User: The target is a MoaD family protein with this sequence: MSSSLPSVTVLFYSKIKQLVGKKKIDLNSDSIEDLLQKLFTLFGRSLFDELMLDEGVIKPQWRIVVNGRNINLLSGLSTKLKGGDLIAIVPAIAGG

The starting binder is a nanobody with this sequence: EVQLQESGGGLVQAGGSLRLSCAASGSTISIYSMGWYRQAPGKQREVVAVIFSDGLIVYVDSVKGRFTISRDNAKNTVYLQMNSLKPEDTAVYYCNVERRLKFYYIEWGKGTLVTVSS

A model of the two together, with the target as the first chain:
């Protein structure tokens, strides 16, 4: 793979892990928006439909967390990523 | 509007090679991901290889080490070099361009048939 963007790891939980078929993936990406686009390209419409209300809004049952912090406390979908970042897509309601 | 034309399909014996091309016209493709997908009779279309606009390349496991995707931005063309072909690779191969989040856009080529005989 030849990309100038940072190498990051995405962790999948619950229904999203089932849809993706794996618990993690390593990708190159410099923002949450870019990362989601890549995930939707790789894993298709079912992932989009589970995670998103529309092209810019994450469904309230899901949270995207970068190194332990919800992106809502950062810059949302515009949150920038750096090498080694861990991105988790987790249910918003504990229990899982 | 992007228009896509695949070429390079055909009949080949197992162990052989083919190179598919997908020429894009109508728009600059640098902001899109481009990919190769395939559909065997009676099966769902599946991803084979994707090259993202930043150069990241991802393959499905069954083709890793045998297939290589590449892109020539000056010719607005994406390629799929297919080596060590197996009968299981027999399918109609489609190229696409897509961007799913910000500019929700997908265009597909018409497909090119690859038949791998045993």
């Amino acid at each position: 793979m030849s990309s100038s963007l940072p190498s990051v790891t995405v962790l999948f939980y619950s229904k999203i892990k089932q849809l993706v078929g794996k618990k993690k993936i390593d990708l190159n990406s410099d923002s949450i928006e870019d990362l989601l686009q890549k995930l939707f390209t790789l894993f298709g419409r079912s992932l989009f439909d589970e995670l998103m209300l529309d092209e810019g809004v994450i469904k309230p049952q899901w949270r995207i967390v970068v190194n332990g912090r919800n992106i809502n406390l950062l810059s949302g979908l515009s949150t920038k990523l750096k090498g080694g970042d861990l991105i988790a897509i987790v249910p918003a309601i504990a229990g899982g | 509007e992007v228009q896509l034309q695949e070429s390079g399909g055909g009949l080949v014996q197992a162990g052989g090679s083919l190179r598919l091309s997908c020429a894009a016209s109508g728009s600059t493709i640098s902001i899109y991901s481009m990919g190769w997908y395939r559909q065997a009779p009676g099966k769902q279309r599946e991803v084979v290889a994707v090259i993202f606009s930043d150069g990241l390349i991802v393959y499905v496991d069954s083709v890793k080490g045998r297939f290589t995707i590449s892109r020539d931005n000056a010719k607005n063309t994406v390629y799929l070099q297919m080596n060590s072909l197996k009968p299981e690779d027999t399918a109609v191969y489609y190229c696409n361009v897509e961007r799913r989040l910000k500019f929700y856009y997908i265009e597909w080529g018409k497909g090119t048939l690859v038949t791998v005989s045993s």

Where do they meet?

Model: All structures and binding effects here come from computer modelling, not measurement. Numbering runs sequentially along each chain rather than following an antibody scheme.

The site centres on the target helix carrying Gln37, Lys38, Phe40, Thr41 and Leu42. The binder's CDR2 loop covers Lys38, Thr41 and Leu42, and reaches the target's N-terminus and a nearby strand at Leu27. Its CDR3 loop meets target Glu33, Gln37, Phe40, Thr41 and Glu55. Each variant is compared with the parent, the best design so far.

User: What happens with binder Asp54 to Thr and Gly55 to Ser?

Model: The variant is predicted to bind far worse. Asp54 forms a salt bridge with target Lys38, hydrogen bonds to Ser3 and rests against Leu5, while binder Gly55 only grazes the N-terminus. The variant has no reliable placement on the target. Losing the charge that pairs with Lys38 is a plausible cause, though replacing a flexible glycine may also matter.

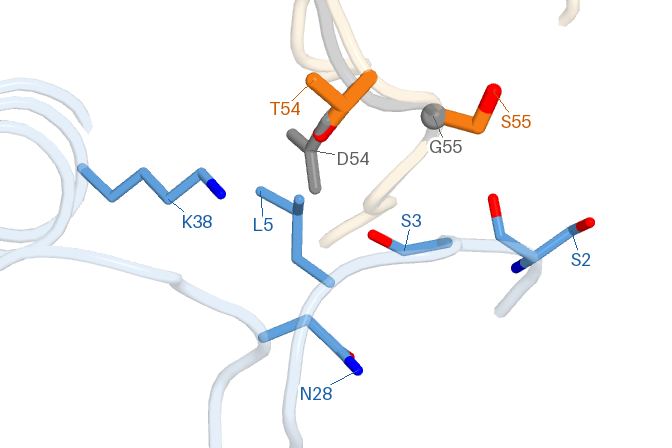
Asp54 to Thr and Gly55 to Ser laid onto the parent's pose, with old side chains gray, new ones orange, and target Ser3, Leu5 and Lys38 among the residues in blue. Only one of the repeated predictions is pictured each time, with dashes for its possible hydrogen bonds; the text counts only contacts that most of the models share.

User: What about Leu56 to Thr with Lys102 to Arg?

Model: It underperforms by a wide margin in silico. Binder Leu56 lies against target Met1, Leu27 and Lys38, whereas binder Lys102 hardly reaches Glu33 and Glu55. The shorter threonine may fill leucine's space poorly, but the new complex is too uncertain to show this.

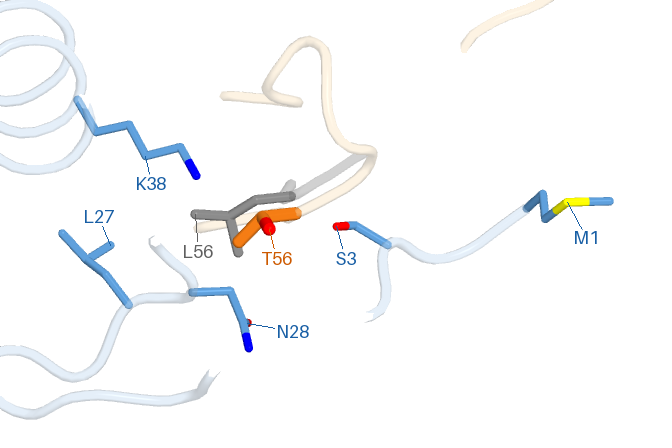
Leu56 to Thr, beside target Met1, Leu27 and Lys38.

User: And Phe52 to Tyr with Arg100 to Trp?

Model: This one comes out behind in the prediction. Binder Phe52 sits on target Lys38, Thr41 and Leu42, and binder Arg100 leans on target Phe40 and hydrogen bonds to its backbone. No dependable pose emerges for the variant. Tyrosine's hydroxyl might crowd the helix, or tryptophan might fail to reproduce that hydrogen bond.

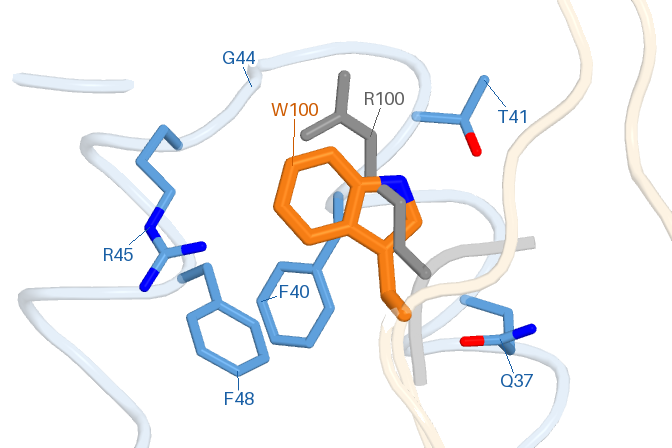
Arg100 to Trp, near target Phe40, Thr41 and Arg45.

User: How do Gly55 to Thr and Glu98 to Gln fare?

Model: Together they are predicted to bind far worse. Binder Glu98 contacts target Thr41 in the parent, and the variant's contacts cannot be trusted. Glutamine keeps the size but removes the charge, while threonine restricts the backbone where glycine leaves it free. Either could be responsible.

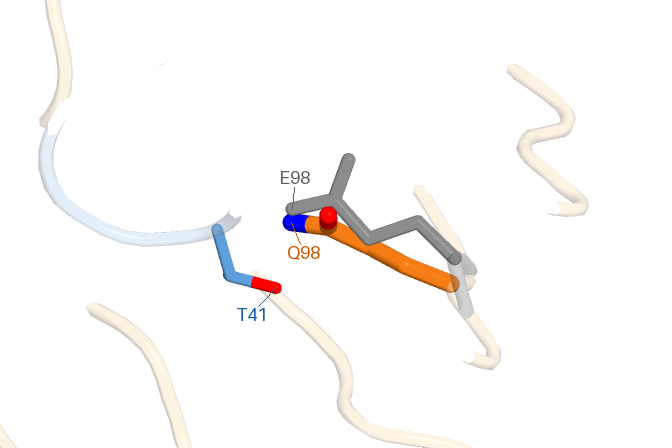
Glu98 to Gln laid onto the parent's pose, beside target Thr41.

User: What does Ser33 to Tyr do on its own?

Model: It falls far behind in the prediction. Binder Ser33 has no consistent contact with the target, so a lost contact does not explain this, and the variant finds no convincing pose. One inference is that there is too little room for a ring at this CDR1 position.

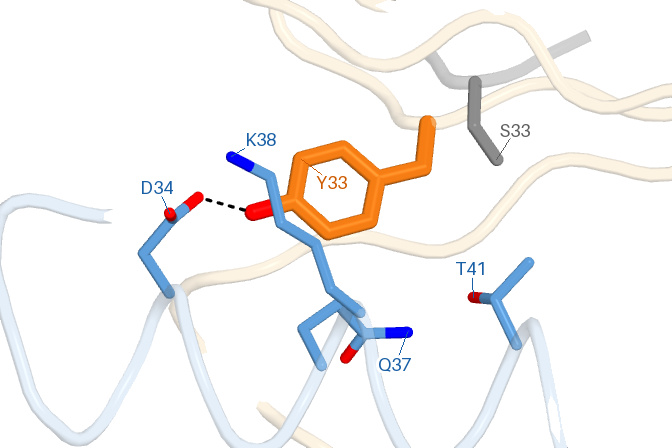
Binder Ser33 to Tyr, with target Asp34, Gln37, Lys38 and Thr41.

User: What about Gly55 to Ser with Arg100 to Asn?

Model: That variant underperforms in silico. Its position on the target is uncertain, but asparagine is much shorter than arginine and may not reach target Phe40. Binder Gly55, despite its faint contact, could be shaping the loop, although no variant so far changes it alone.

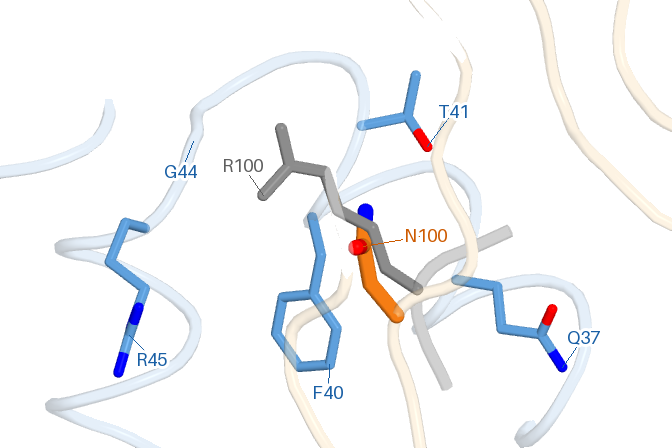
Arg100 to Asn, near target Gln37, Phe40 and Thr41.

User: And Glu98 to Pro with Leu101 to Gly?

Model: Predicted binding is worse. In the parent, Glu98 touches target Thr41, and Leu101 fits among target Glu33, Gln37, Phe40 and Glu55. Glycine removes that leucine side chain, and both changes alter backbone flexibility, which could reshape CDR3. With no trustworthy pose, that remains a guess. The starting design is still the parent.

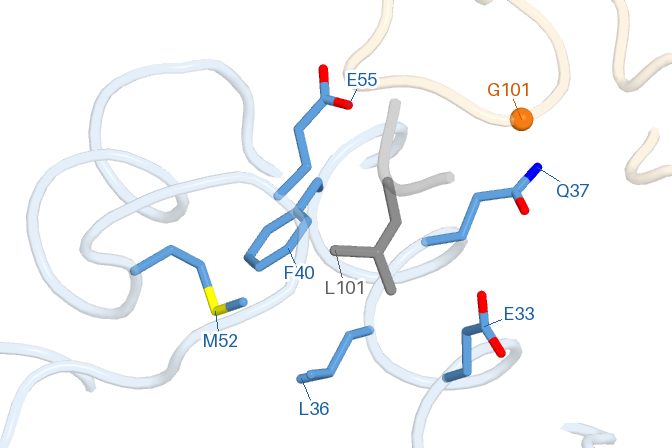
Leu101 to Gly laid onto the parent's pose, with target Glu33, Gln37, Phe40 and Glu55.

User: What happens with Leu101 to Phe and Tyr104 to Phe?

Model: The variant is predicted to bind better, and both changes carry forward. Phe101 keeps leucine's partners, extends to target Leu36, Phe48, Met52 and Leu77, and hydrogen bonds through its backbone to Gln37. Binder Tyr104 only skims target Arg45 and Glu55, and Phe104 just brushes Glu55. The larger ring at 101 plausibly fills a hydrophobic pocket more fully, but the pairing prevents giving it sole credit.

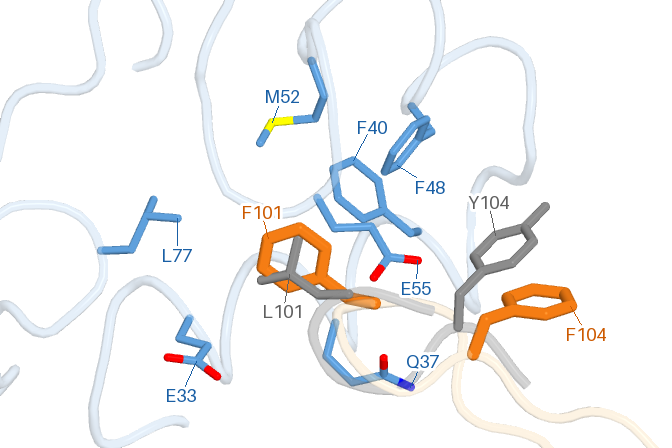
Leu101 to Phe and Tyr104 to Phe, with target Gln37, Phe40, Phe48, Met52 and Leu77.

User: From that parent, what about Leu56 to Thr with Phe101 to Tyr?

Model: It comes out far behind in the prediction. In this parent Leu56 contacts target Leu27, Asn28 and Lys38, and threonine keeps only Asn28. Tyr101 is out of the pocket, merely grazing target Glu55.

The whole binder shifts. Its Val50 loses target Thr41, and its Asp54 loses the bond to Ser3 and approaches the similarly charged Asp34, although its Phe104 gains Gly44 and Arg45. A hydroxyl may be costly to bury in that pocket, and the smaller residue at 56 could contribute.

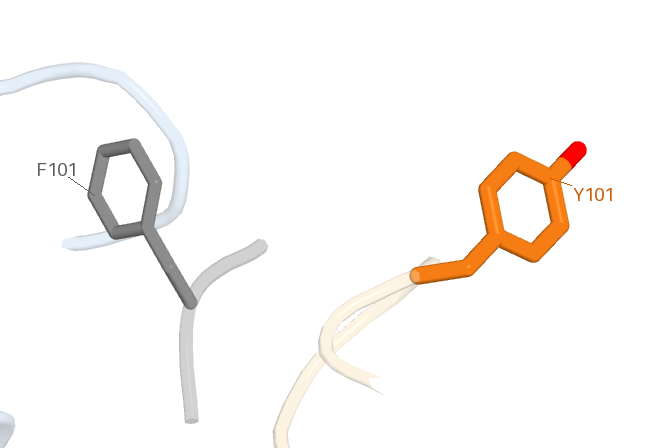
Phe101 to Tyr, with the parent laid onto the new pose and no target residue near enough to draw.

User: How about Ser33 to Gly with Glu98 to Leu?

Model: This variant is predicted to bind far worse. It cannot be placed reliably, so the contacts explain little. Leucine puts a nonpolar group where binder Glu98 meets the polar target Thr41, and glycine might loosen CDR1 even though the serine has no regular target partner.

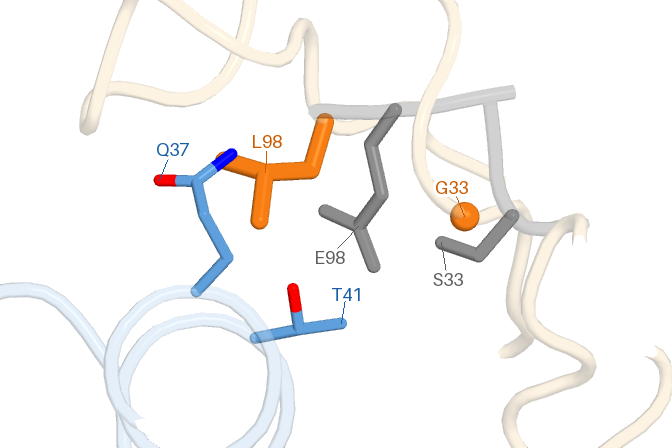
Binder Glu98 to Leu and Ser33 to Gly, near target Gln37 and Thr41.

User: And Asp54 to Leu with Lys102 to Arg?

Model: It underperforms heavily in silico. Leucine can supply neither aspartate's salt bridge to target Lys38 nor its hydrogen bond to Ser3. Binder Lys102 rests against target Glu33 in this parent, and arginine at least keeps its charge. The new pose is unresolved, but both replacements of Asp54 fit the idea that an acid belongs there, without isolating it.

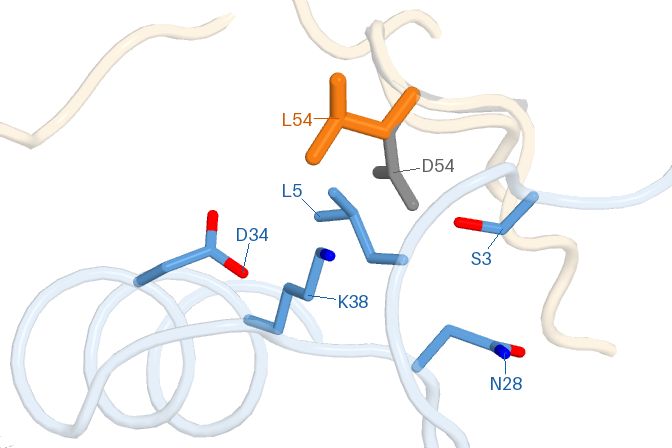
Asp54 to Leu laid onto the parent's pose, with target Ser3, Leu5 and Lys38.

User: What about Leu56 to Ser with Phe101 to Tyr?

Model: The prediction puts it behind the parent. Ser56 trades leucine's packing for a hydrogen bond to target Lys38. Tyr101 retains target Glu33, Gln37 and Phe40 but loses the rest of the pocket. Binder Asp54 again gives up Ser3 and nears Asp34, while binder Phe104 gains Arg45. The new contacts apparently do not repay the losses.

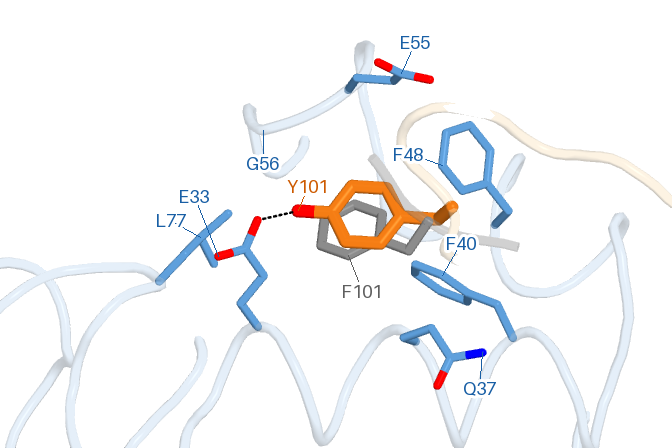
Phe101 to Tyr, with target Glu33, Gln37, Phe40 and Phe48.

User: How do Leu56 to Ile and Ile57 to Val fare?

Model: They are predicted to bind far worse. Binder Leu56 lies between the target strand and Lys38, and binder Ile57 only brushes Met1. The variant has no credible pose, and these contacts do not explain so large a drop from conservative changes. Isoleucine's branching next to the backbone might fit poorly at 56, as threonine's might.

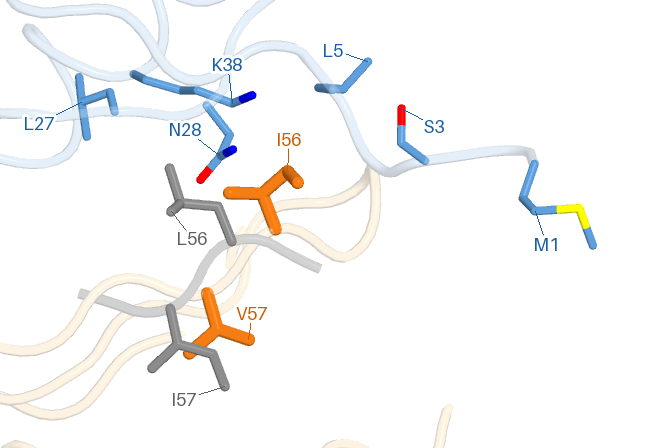
Leu56 to Ile and Ile57 to Val, near target Met1, Leu27, Asn28 and Lys38.

User: What does Leu56 to Glu do on its own?

Model: It outperforms the parent in silico and is carried forward. Glu56 still lies against target Leu27 and Asn28, and adds a hydrogen bond to the Asn28 backbone and a salt bridge with Lys38. Elsewhere, binder Phe101 loses its backbone bond to Gln37.

This gain belongs to a single change. Glutamate seems long enough to preserve packing that serine loses, while its charge joins binder Asp54 in complementing the target's lysine.

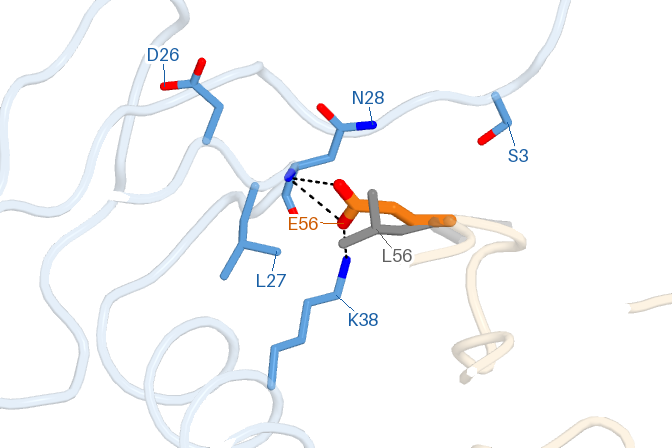
Leu56 to Glu, beside target Leu27, Asn28 and Lys38.

User: And Phe52 to Trp?

Model: Predicted binding is far worse. Binder Phe52 nestles against target Lys38, Thr41 and Leu42, and with tryptophan no reliable complex forms in the model. That suggests a snug space with little allowance for a larger ring, consistent with the earlier variant containing Tyr52.

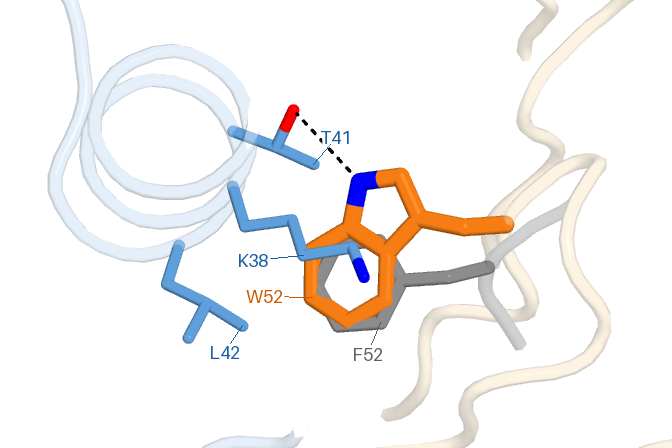
Phe52 to Trp, with target Lys38, Thr41 and Leu42.

User: What about Tyr32 to Phe with Phe101 to Pro?

Model: The variant comes out far ahead in the prediction, and both changes are kept. Binder Tyr32 has no consistent target contact, whereas Phe32 settles against Gln37 and Lys38. Pro101 gives up all of phenylalanine's pocket contacts, and the CDR3 interface reorganizes. Binder Glu98 now hydrogen bonds to target Gln37 and Thr41 instead of simply resting on Thr41, binder Phe103 gains Gln37, and binder Arg100 leaves Phe40 and Thr41.

Proline may favor a loop shape that lets its neighbours cover the helix, and removing the hydroxyl at 32 may let that ring approach. Their contributions cannot be separated.

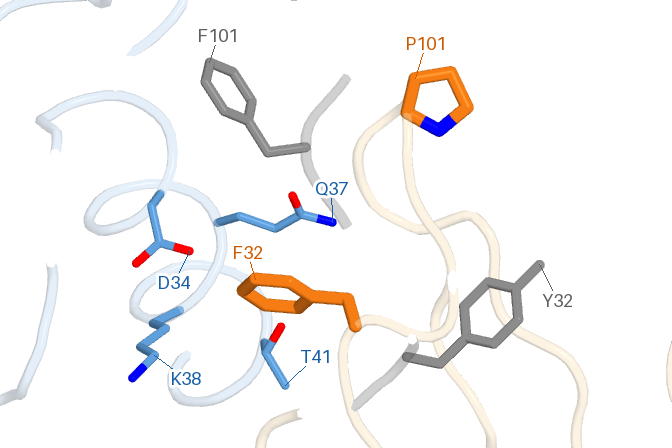
Phe101 to Pro and Tyr32 to Phe, with the parent laid onto the new pose, near target Asp34, Gln37, Lys38 and Thr41.

User: Which design is best overall?

Model: That variant, which has a confidently modelled interface and is predicted to bind far better than the start. It carries Tyr32 to Phe, Leu56 to Glu, Leu101 to Pro by way of Phe, and Tyr104 to Phe.

Its sequence is: EVQLQESGGGLVQAGGSLRLSCAASGSTISIFSMGWYRQAPGKQREVVAVIFSDGEIVYVDSVKGRFTISRDNAKNTVYLQMNSLKPEDTAVYYCNVERRPKFFYIEWGKGTLVTVSS

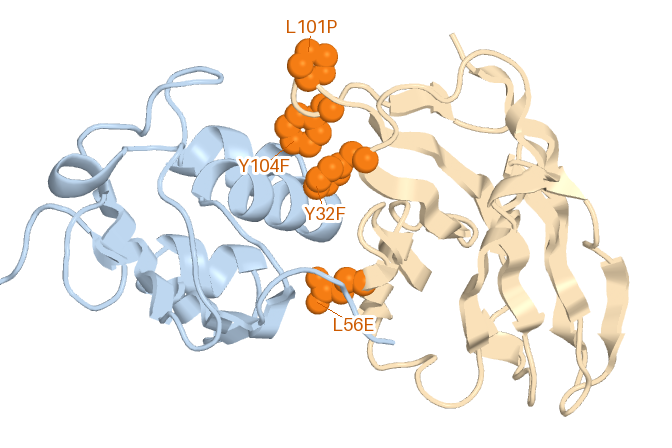
The final complex, with the target pale blue, the binder pale orange and side chains that differ from the start as orange spheres.

User: What does this target want from a binder?

Model: The predictions favor acids around target Lys38: binder Asp54, which also bonds to Ser3, and Glu56, which reaches the Asn28 backbone. Along the helix they favor plain phenyl rings at binder 32 and 52, with Val50 and Val58 against target Leu42, and Glu98 hydrogen bonding to target Gln37 and Thr41.

They also favor aromatic cover for target Phe40 and Phe48. Binder Phe101 provides it in one arrangement, but in the best design Phe103 and Phe104 do, with proline at 101.

The clearest things to avoid are tryptophan at binder 52 and tyrosine at binder 33. Paired changes argue more tentatively against losing Asp54, Gly55 or Glu98, placing a short or beta-branched side chain at 56, or putting tyrosine at 101.